A methionine surrounded by acidic side chains marks this site on the target, a DUF4156 domain-containing protein from Rhodospirillaceae. It sits in a helical stretch, beside strands that carry both basic and hydrophobic residues. The binder is a nanobody of 126 residues. All structures and binding effects here are computed, and however believable they seem, none has been measured.

Target sequence: MRQGTVMVMAAAVLLVGCGGPRIEWSNERGGIVTYAGSTEEQAMDVADDHCGKSGRKARVSNLNVADAKVTFDCVK

Starting nanobody: QVQLQESGGGLVQAGGSLRLSCAASERINNLAAMGWFRQGPGKEREFAAAISLLFGRTYYADSVKGRFTISRDNDKNTVYLQMNSLKPDDTAVYYCAATLLLSDRYYREAEKYDYWGQGTQVTVSS

Structure prediction before any mutation:
């Protein structure tokens, strides 16, 4: 997805998987998720769904507001 | 490490209003969410309201929706619960709580909160 699309939608639906929250890096113990303002709901769940694969829950360990990133740990 | 202190409770007549405050000992932007739970006489603790501190989204129990408003002031490290149109059934000890869990799927569950205040009594007389 290039920049902008925005037109969005279908095709690319966009916005699906583009510009929204994404796990930048992760392993079984945690990761970093980036978020965009309009996708707050998805940001909350993306990290938790990741940890849920190992029966865990995502817990915030660091918030970087300037870069719109949340570092999370997966905890039981 | 986070200490929470509630204030603003008291006695009020039905139909009245109160505003509760919860001051946190650390900056609240290090927490994922804060919420209010309440326990009436002879009842189990139940969820009342929560706010995501990362995104500002608010959550309410059906029994208080439309009457209670949760808000925050990051500069004062404080979360507020404005309670309007109070009813005798709102009589309870109100507890402030905070969680580091990121997903809002946990915000209604008391056992998912890591830090708790001591509670403040709200009594609504008929």

Numbering runs sequentially along each chain, with no antibody scheme. The target's helical face includes E40, E41, M44, D45, D48 and D49, and its strands contribute K57, A58, R59, V60, L63, V70 and F72. The nanobody meets this surface with CDR2 and CDR3. Every mutation is in the nanobody, and each variant is compared with the parent, the best design up to that point.

What happens when L102V shortens a leucine in CDR3?

Prediction: Computed binding goes down. In the parent, L102 rests against the target's M44, A58, V60 and V70, and its backbone hydrogen-bonds to that of A58. The variant has no reliable pose. Valine is also hydrophobic, but it branches closer to the backbone and probably cannot reach as far between helix and strands. Leucine stays.

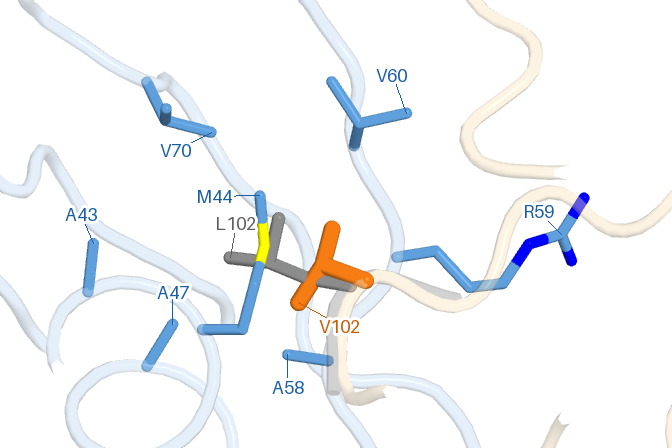
L102V near target M44, A58, V60 and V70, with the old side chain in gray, the new one in orange and target residues in blue. The close-ups each come from a single predicted structure, whose polar contacts are dashed; the text follows the consensus of the predictions, so the two can differ.

How does reversing a CDR3 charge with K112E affect the interface?

Prediction: The modelled interface improves. The nanobody's K112 lies against the target's K57, putting like charges together, whereas E112 forms a salt bridge with that lysine. Turning repulsion into attraction is the likely source of the gain. This variant becomes the parent.

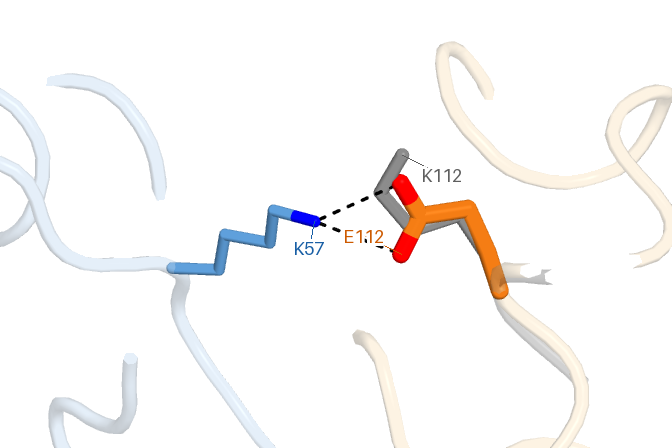
K112E beside target K57.

Does E109D, which shortens an acidic side chain in CDR3, make a difference?

Prediction: Predicted affinity is essentially unchanged. Neither glutamate nor aspartate makes a lasting contact with the target from this position, and the charge is the same. The parent keeps E109.

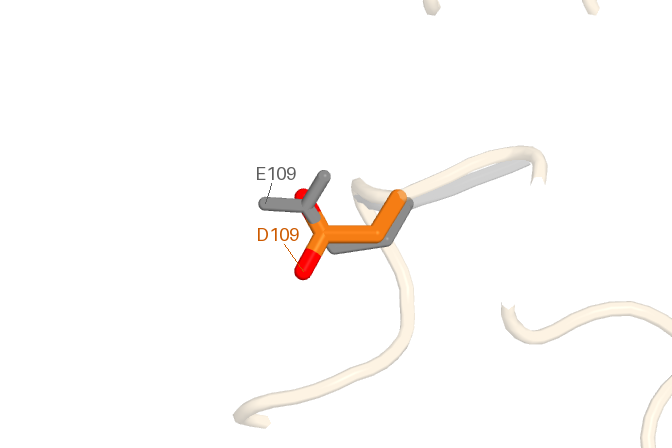
E109D, with no target residue close enough to draw.

What does an aromatic ring do in CDR3 when L102F is introduced?

Prediction: The variant is predicted to bind far worse. The parent's leucine contacts target M44, A58 and V70 and makes the backbone hydrogen bond to A58, but phenylalanine yields no dependable pose. Since the smaller valine also loses ground, this spot seems to select for shape as well as hydrophobicity. The mutation is dropped.

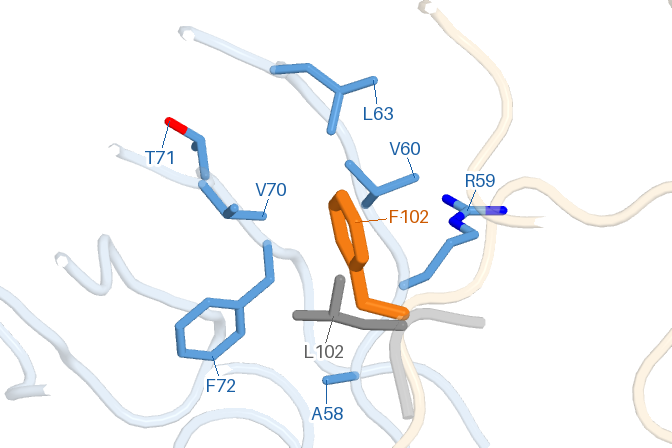
L102F laid onto the parent's pose, near target A58, V60, L63, V70 and F72.

What follows from Y106Q, which exchanges a CDR3 tyrosine for glutamine?

Prediction: Predicted affinity falls sharply. Y106 hydrogen-bonds to the target's D48 and lies against both D48 and K57, spanning helix and strand. With glutamine, the complex has no well-defined arrangement. An amide can donate a hydrogen bond, but it probably cannot replace the broad, rigid surface of the ring. Tyrosine is retained.

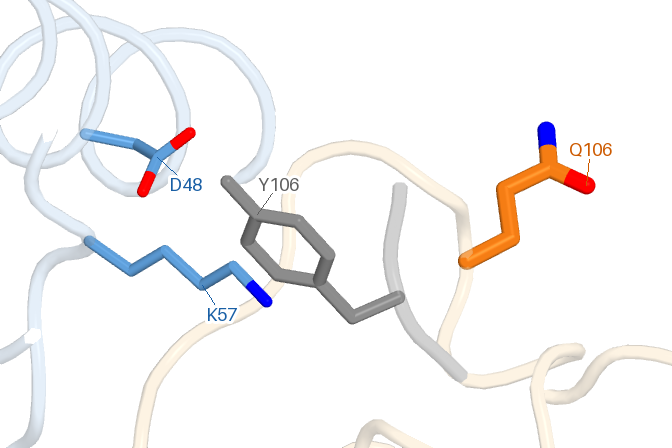
Y106Q laid onto the parent's pose, beside target D48 and K57.

How does the shorter amide of Y106N compare with the tyrosine?

Prediction: The modelled interface deteriorates badly. Again no trustworthy pose replaces the one in which Y106 engages target D48 and K57. Asparagine has less reach than glutamine and likewise lacks a ring, which suggests that polarity alone is insufficient here. The parent is unchanged.

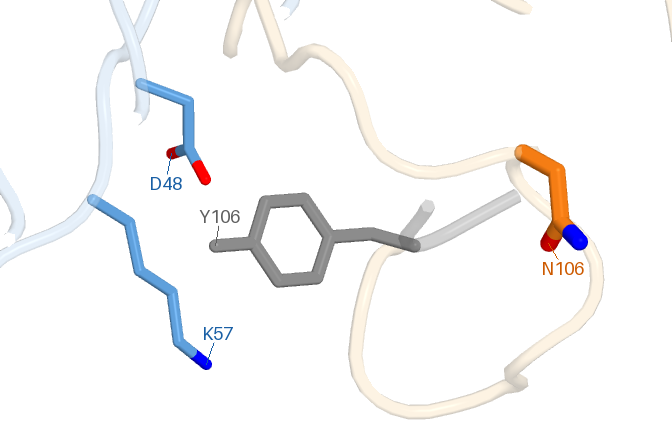
Y106N laid onto the parent's pose, beside target D48 and K57.

What is the effect of D104S, which removes a negative charge from CDR3?

Prediction: Computed binding goes up. The nanobody's D104 sits close to the like charges of target E41 and D45, while the neutral S104 hydrogen-bonds to E41. Elsewhere, nanobody Y59 gains a hydrogen bond to E41, and L102 gains contact with target R59. Relieving repulsion plausibly lets the loops settle against the acidic helix. D104S joins K112E in the parent.

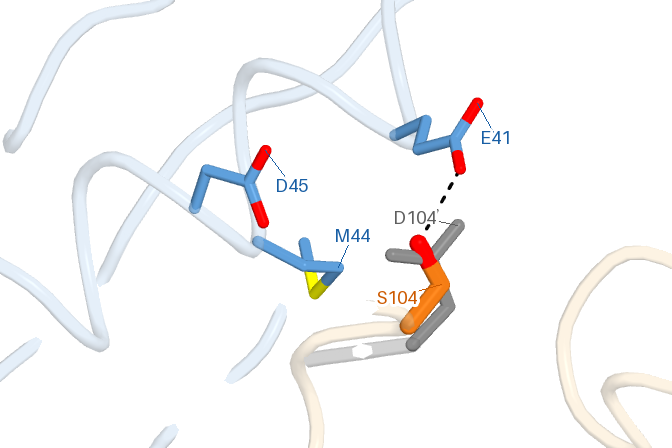
D104S near target E41, M44 and D45.

How does L102Y, bringing a ring and a hydroxyl, fare in this parent?

Prediction: Computed binding drops steeply. L102 now nestles among target M44, A58, R59, V60, V70 and F72, keeping its backbone bond to A58. Tyrosine gives no convincing pose. Like phenylalanine, it may be too bulky and flat for the space, and its hydroxyl would need a partner in largely nonpolar surroundings. Leucine remains.

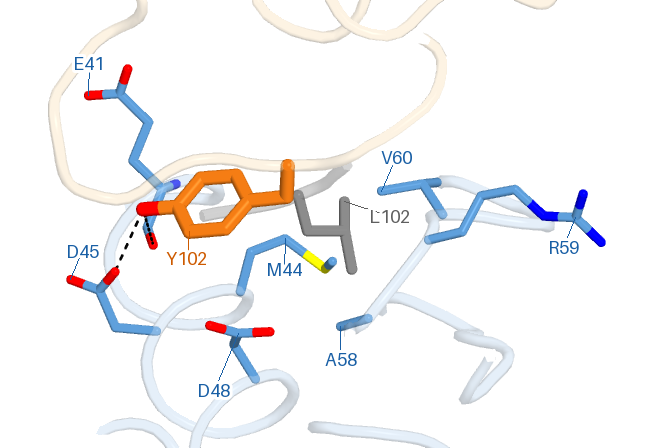
L102Y near target M44, A58, R59 and V60.

What comes of adding a negative charge to CDR1 with N29D?

Prediction: The variant is predicted to bind about as well as the parent. Residue 29 has no persistent contact with the target as either asparagine or aspartate, so the new charge has no evident partner to attract or repel. The mutation is set aside.

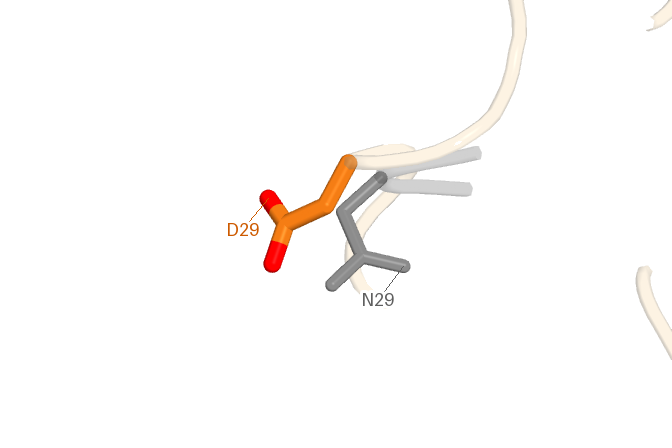
N29D, with no target residue near enough to appear.

What happens when S104E/E111D places acidic replacements at two CDR3 positions?

Prediction: Predicted affinity falls. The hydrogen bond from S104 to target E41 gives way to a glutamate near the like charge of target D45. Nanobody residue 111 makes no steady contact before or after. Renewed repulsion would fit the earlier result with aspartate at 104, although this pair does not separate the two mutations. Neither is kept.

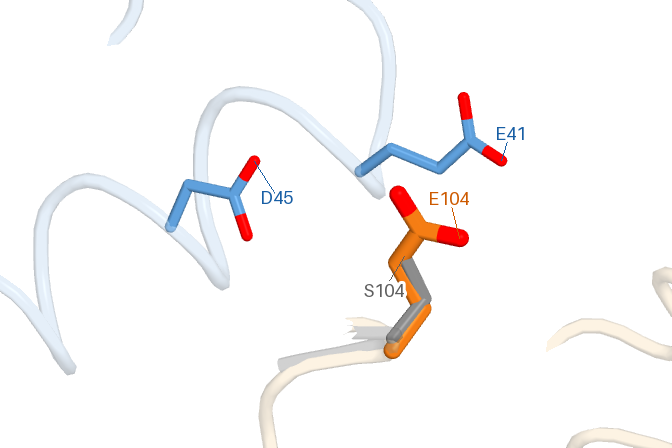
S104E near target E41 and D45.

How does N29D/R57H, pairing changes in CDR1 and CDR2, affect binding?

Prediction: The variant is predicted to bind better. The nanobody's R57 both touches target E41 and forms a salt bridge with it, while H57 keeps only the packing. The hydrogen bond from S104 to E41 also disappears, and D29 still has no stable contact. N29D alone made little difference in the same parent, which points toward R57H, but the contacts do not explain the gain. Both mutations are carried forward.

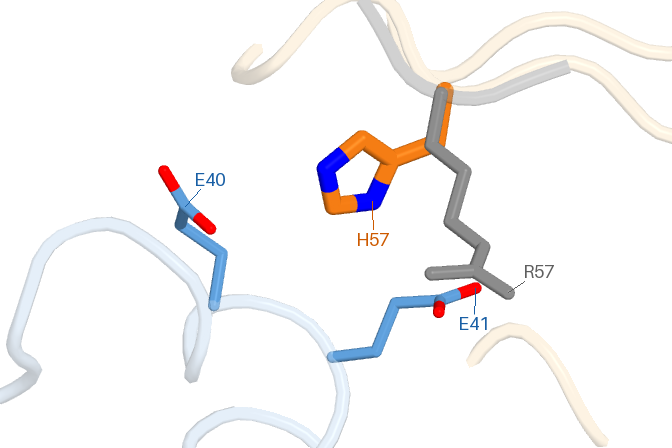
R57H near target E40 and E41.

What does A32F/Y106R do, with a ring added to CDR1 and an arginine to CDR3?

Prediction: The modelled interface deteriorates severely. In the parent, A32 only grazes target V60, and Y106 engages target D48 and K57. The variant has no reliable pose. Phenylalanine might crowd the interface, and arginine, though complementary to D48, would bring a positive charge near K57. Either could be responsible, and both are discarded.

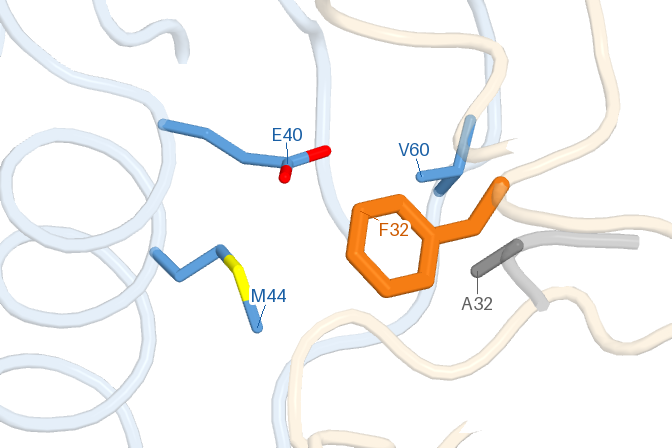
A32F near target E40, M44 and V60.

What does E109D do in the current parent?

Prediction: Computed binding stays about level. As before, neither acidic side chain at this CDR3 position holds a contact with the target, so the difference in length appears unimportant. E109 stays.

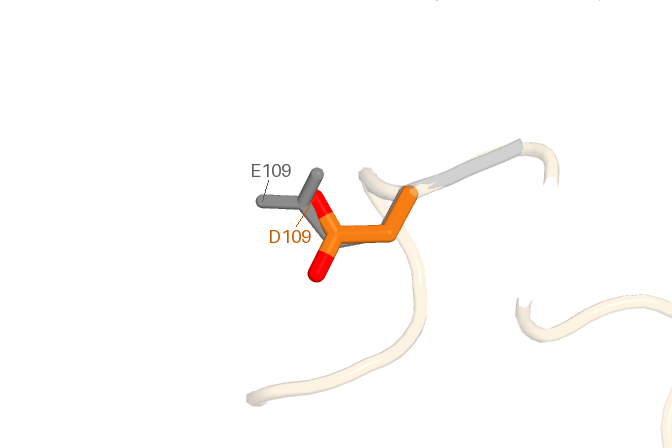
E109D, with no target residue within drawing range.

What results from F55W/Y106F, which swaps aromatic residues in CDR2 and CDR3?

Prediction: Predicted affinity falls a long way. The nanobody's F55 contacts target Y35, E40, M44 and L63, whereas W55 retains only Y35 and E40. F106 still lies against target D48 and K57 but has no hydroxyl to bond with D48. Nanobody Y59 also loses its packing on E41, L102 its contact with F72, and R105 its salt bridge to D45. A poorly fitting tryptophan, the missing hydroxyl or both could loosen the interface. The parent stands.

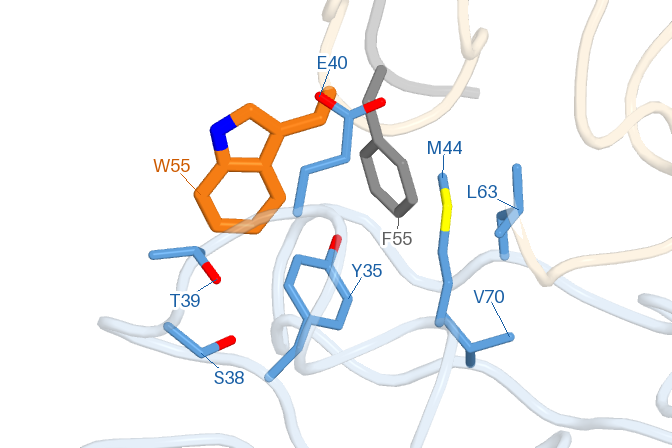
F55W near target Y35, E40, M44 and L63.

How does the nanobody respond when R105Y trades a CDR3 arginine for tyrosine?

Prediction: It is predicted to bind much worse. R105 lies along target D45 and forms salt bridges with D45, D48 and D49. With tyrosine, no credible pose emerges. A neutral ring cannot balance this cluster of carboxylates, so the lost positive charge is a likely cause. Arginine is kept.

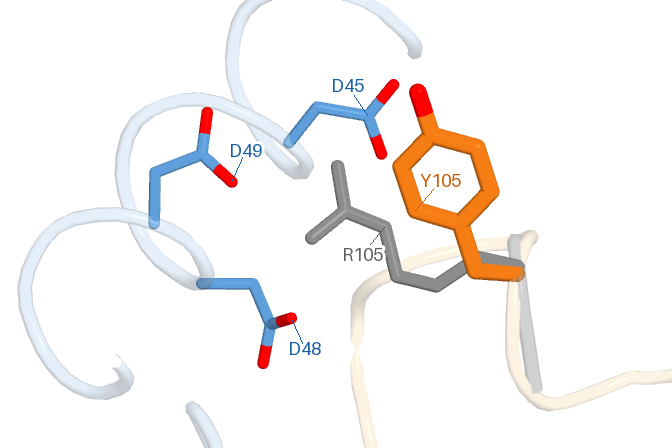
R105Y laid onto the parent's pose, near target D45, D48 and D49.

What happens when L101Y enlarges another CDR3 leucine?

Prediction: Computed binding goes down markedly. L101 rests against the target's K57, whose long hydrocarbon stem can suit an aliphatic neighbour. The variant has no settled pose. Tyrosine may disturb the adjoining nanobody residues L100 and L102, which hydrogen-bond to the strand's backbone, but the contacts do not establish a cause. The mutation is not adopted.

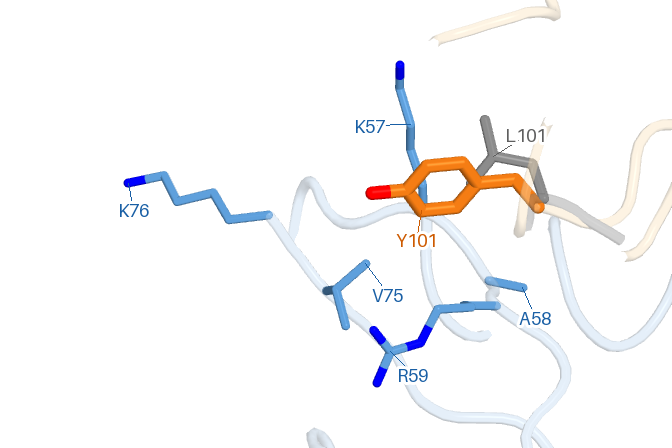
L101Y near target K57, A58 and R59.

What is the effect of S103N, a larger polar side chain in CDR3?

Prediction: The modelled interface deteriorates greatly. Like serine, N103 hydrogen-bonds to target D45 and touches D48. It adds contact with M44, as does nanobody Y107. However, nanobody H57 and Y59 both lose their packing against target E41, and Y59 loses its hydrogen bond too. The extra bulk may shift the nanobody on the helix, gaining local contacts at the expense of others. Serine stays.

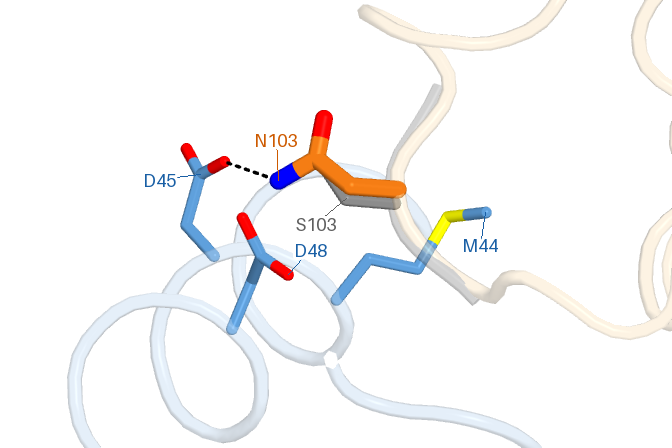
S103N near target M44, D45 and D48.

What comes of changing neighbouring CDR3 residues together in R105Y/Y106S?

Prediction: The variant is predicted to bind far worse. It gives up the arginine that pairs with target D45, D48 and D49, along with the tyrosine that spans D48 and K57, and no dependable pose remains. Moving the aromatic ring one position earlier does not appear to compensate. R105Y alone already causes a large predicted loss, so the share due to Y106S is unknown. Neither mutation is kept.

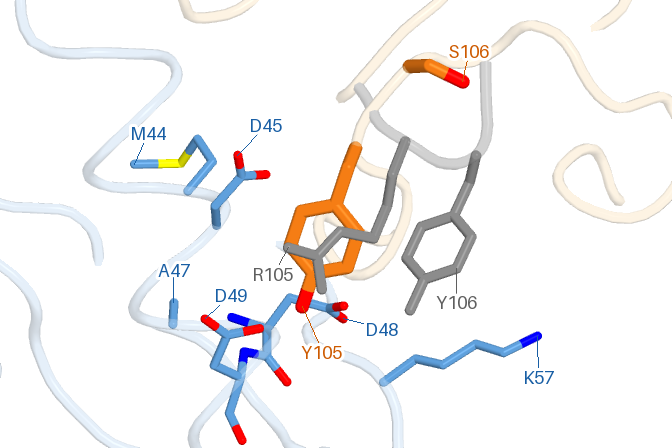
R105Y/Y106S laid onto the parent's pose, near target D45, D48, D49 and K57.

The best design overall carries N29D/R57H/D104S/K112E. It is predicted to bind far better than the starting nanobody, and its interface is modelled with confidence.

Final nanobody: QVQLQESGGGLVQAGGSLRLSCAASERIDNLAAMGWFRQGPGKEREFAAAISLLFGHTYYADSVKGRFTISRDNDKNTVYLQMNSLKPDDTAVYYCAATLLLSSRYYREAEEYDYWGQGTQVTVSS

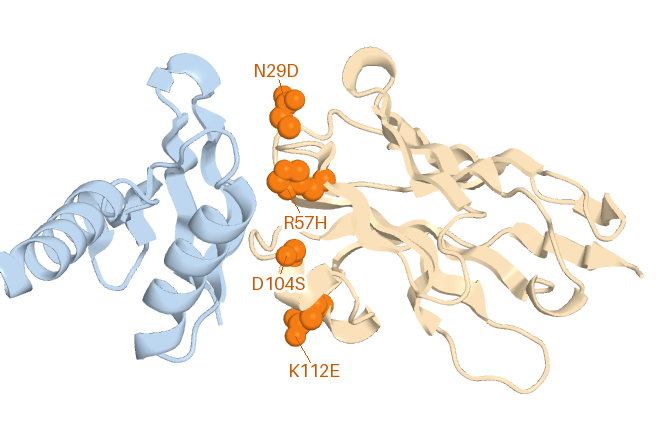
The whole final complex, with the target in pale blue, the nanobody in pale orange and side chains that differ from the start as orange spheres.

For this target, the predictions favor an interface centred on CDR3 residues 100 to 106. The backbones of nanobody L100 and L102 bond to target V60 and A58. Leucine is preferred at 101 over tyrosine, and at 102, between target M44 and the strands, over valine, phenylalanine or tyrosine. Facing the acidic helix, the models favor a small hydrogen-bonding serine at 103, a neutral serine at 104 and a positive arginine at 105. Tyrosine at 106 offers both a ring and a hydroxyl, while an acidic residue at 112 complements target K57.

In CDR2, the favored design keeps F55 against the target's M44 and L63, with H57 and Y59 beside target E41, although the advantage of histidine is unexplained. The changes tried at nanobody positions 29 and 109 matter little on their own. The predictions argue against like charges facing each other at 104 and 112, extra bulk at 101 to 103, and giving up R105 or Y106.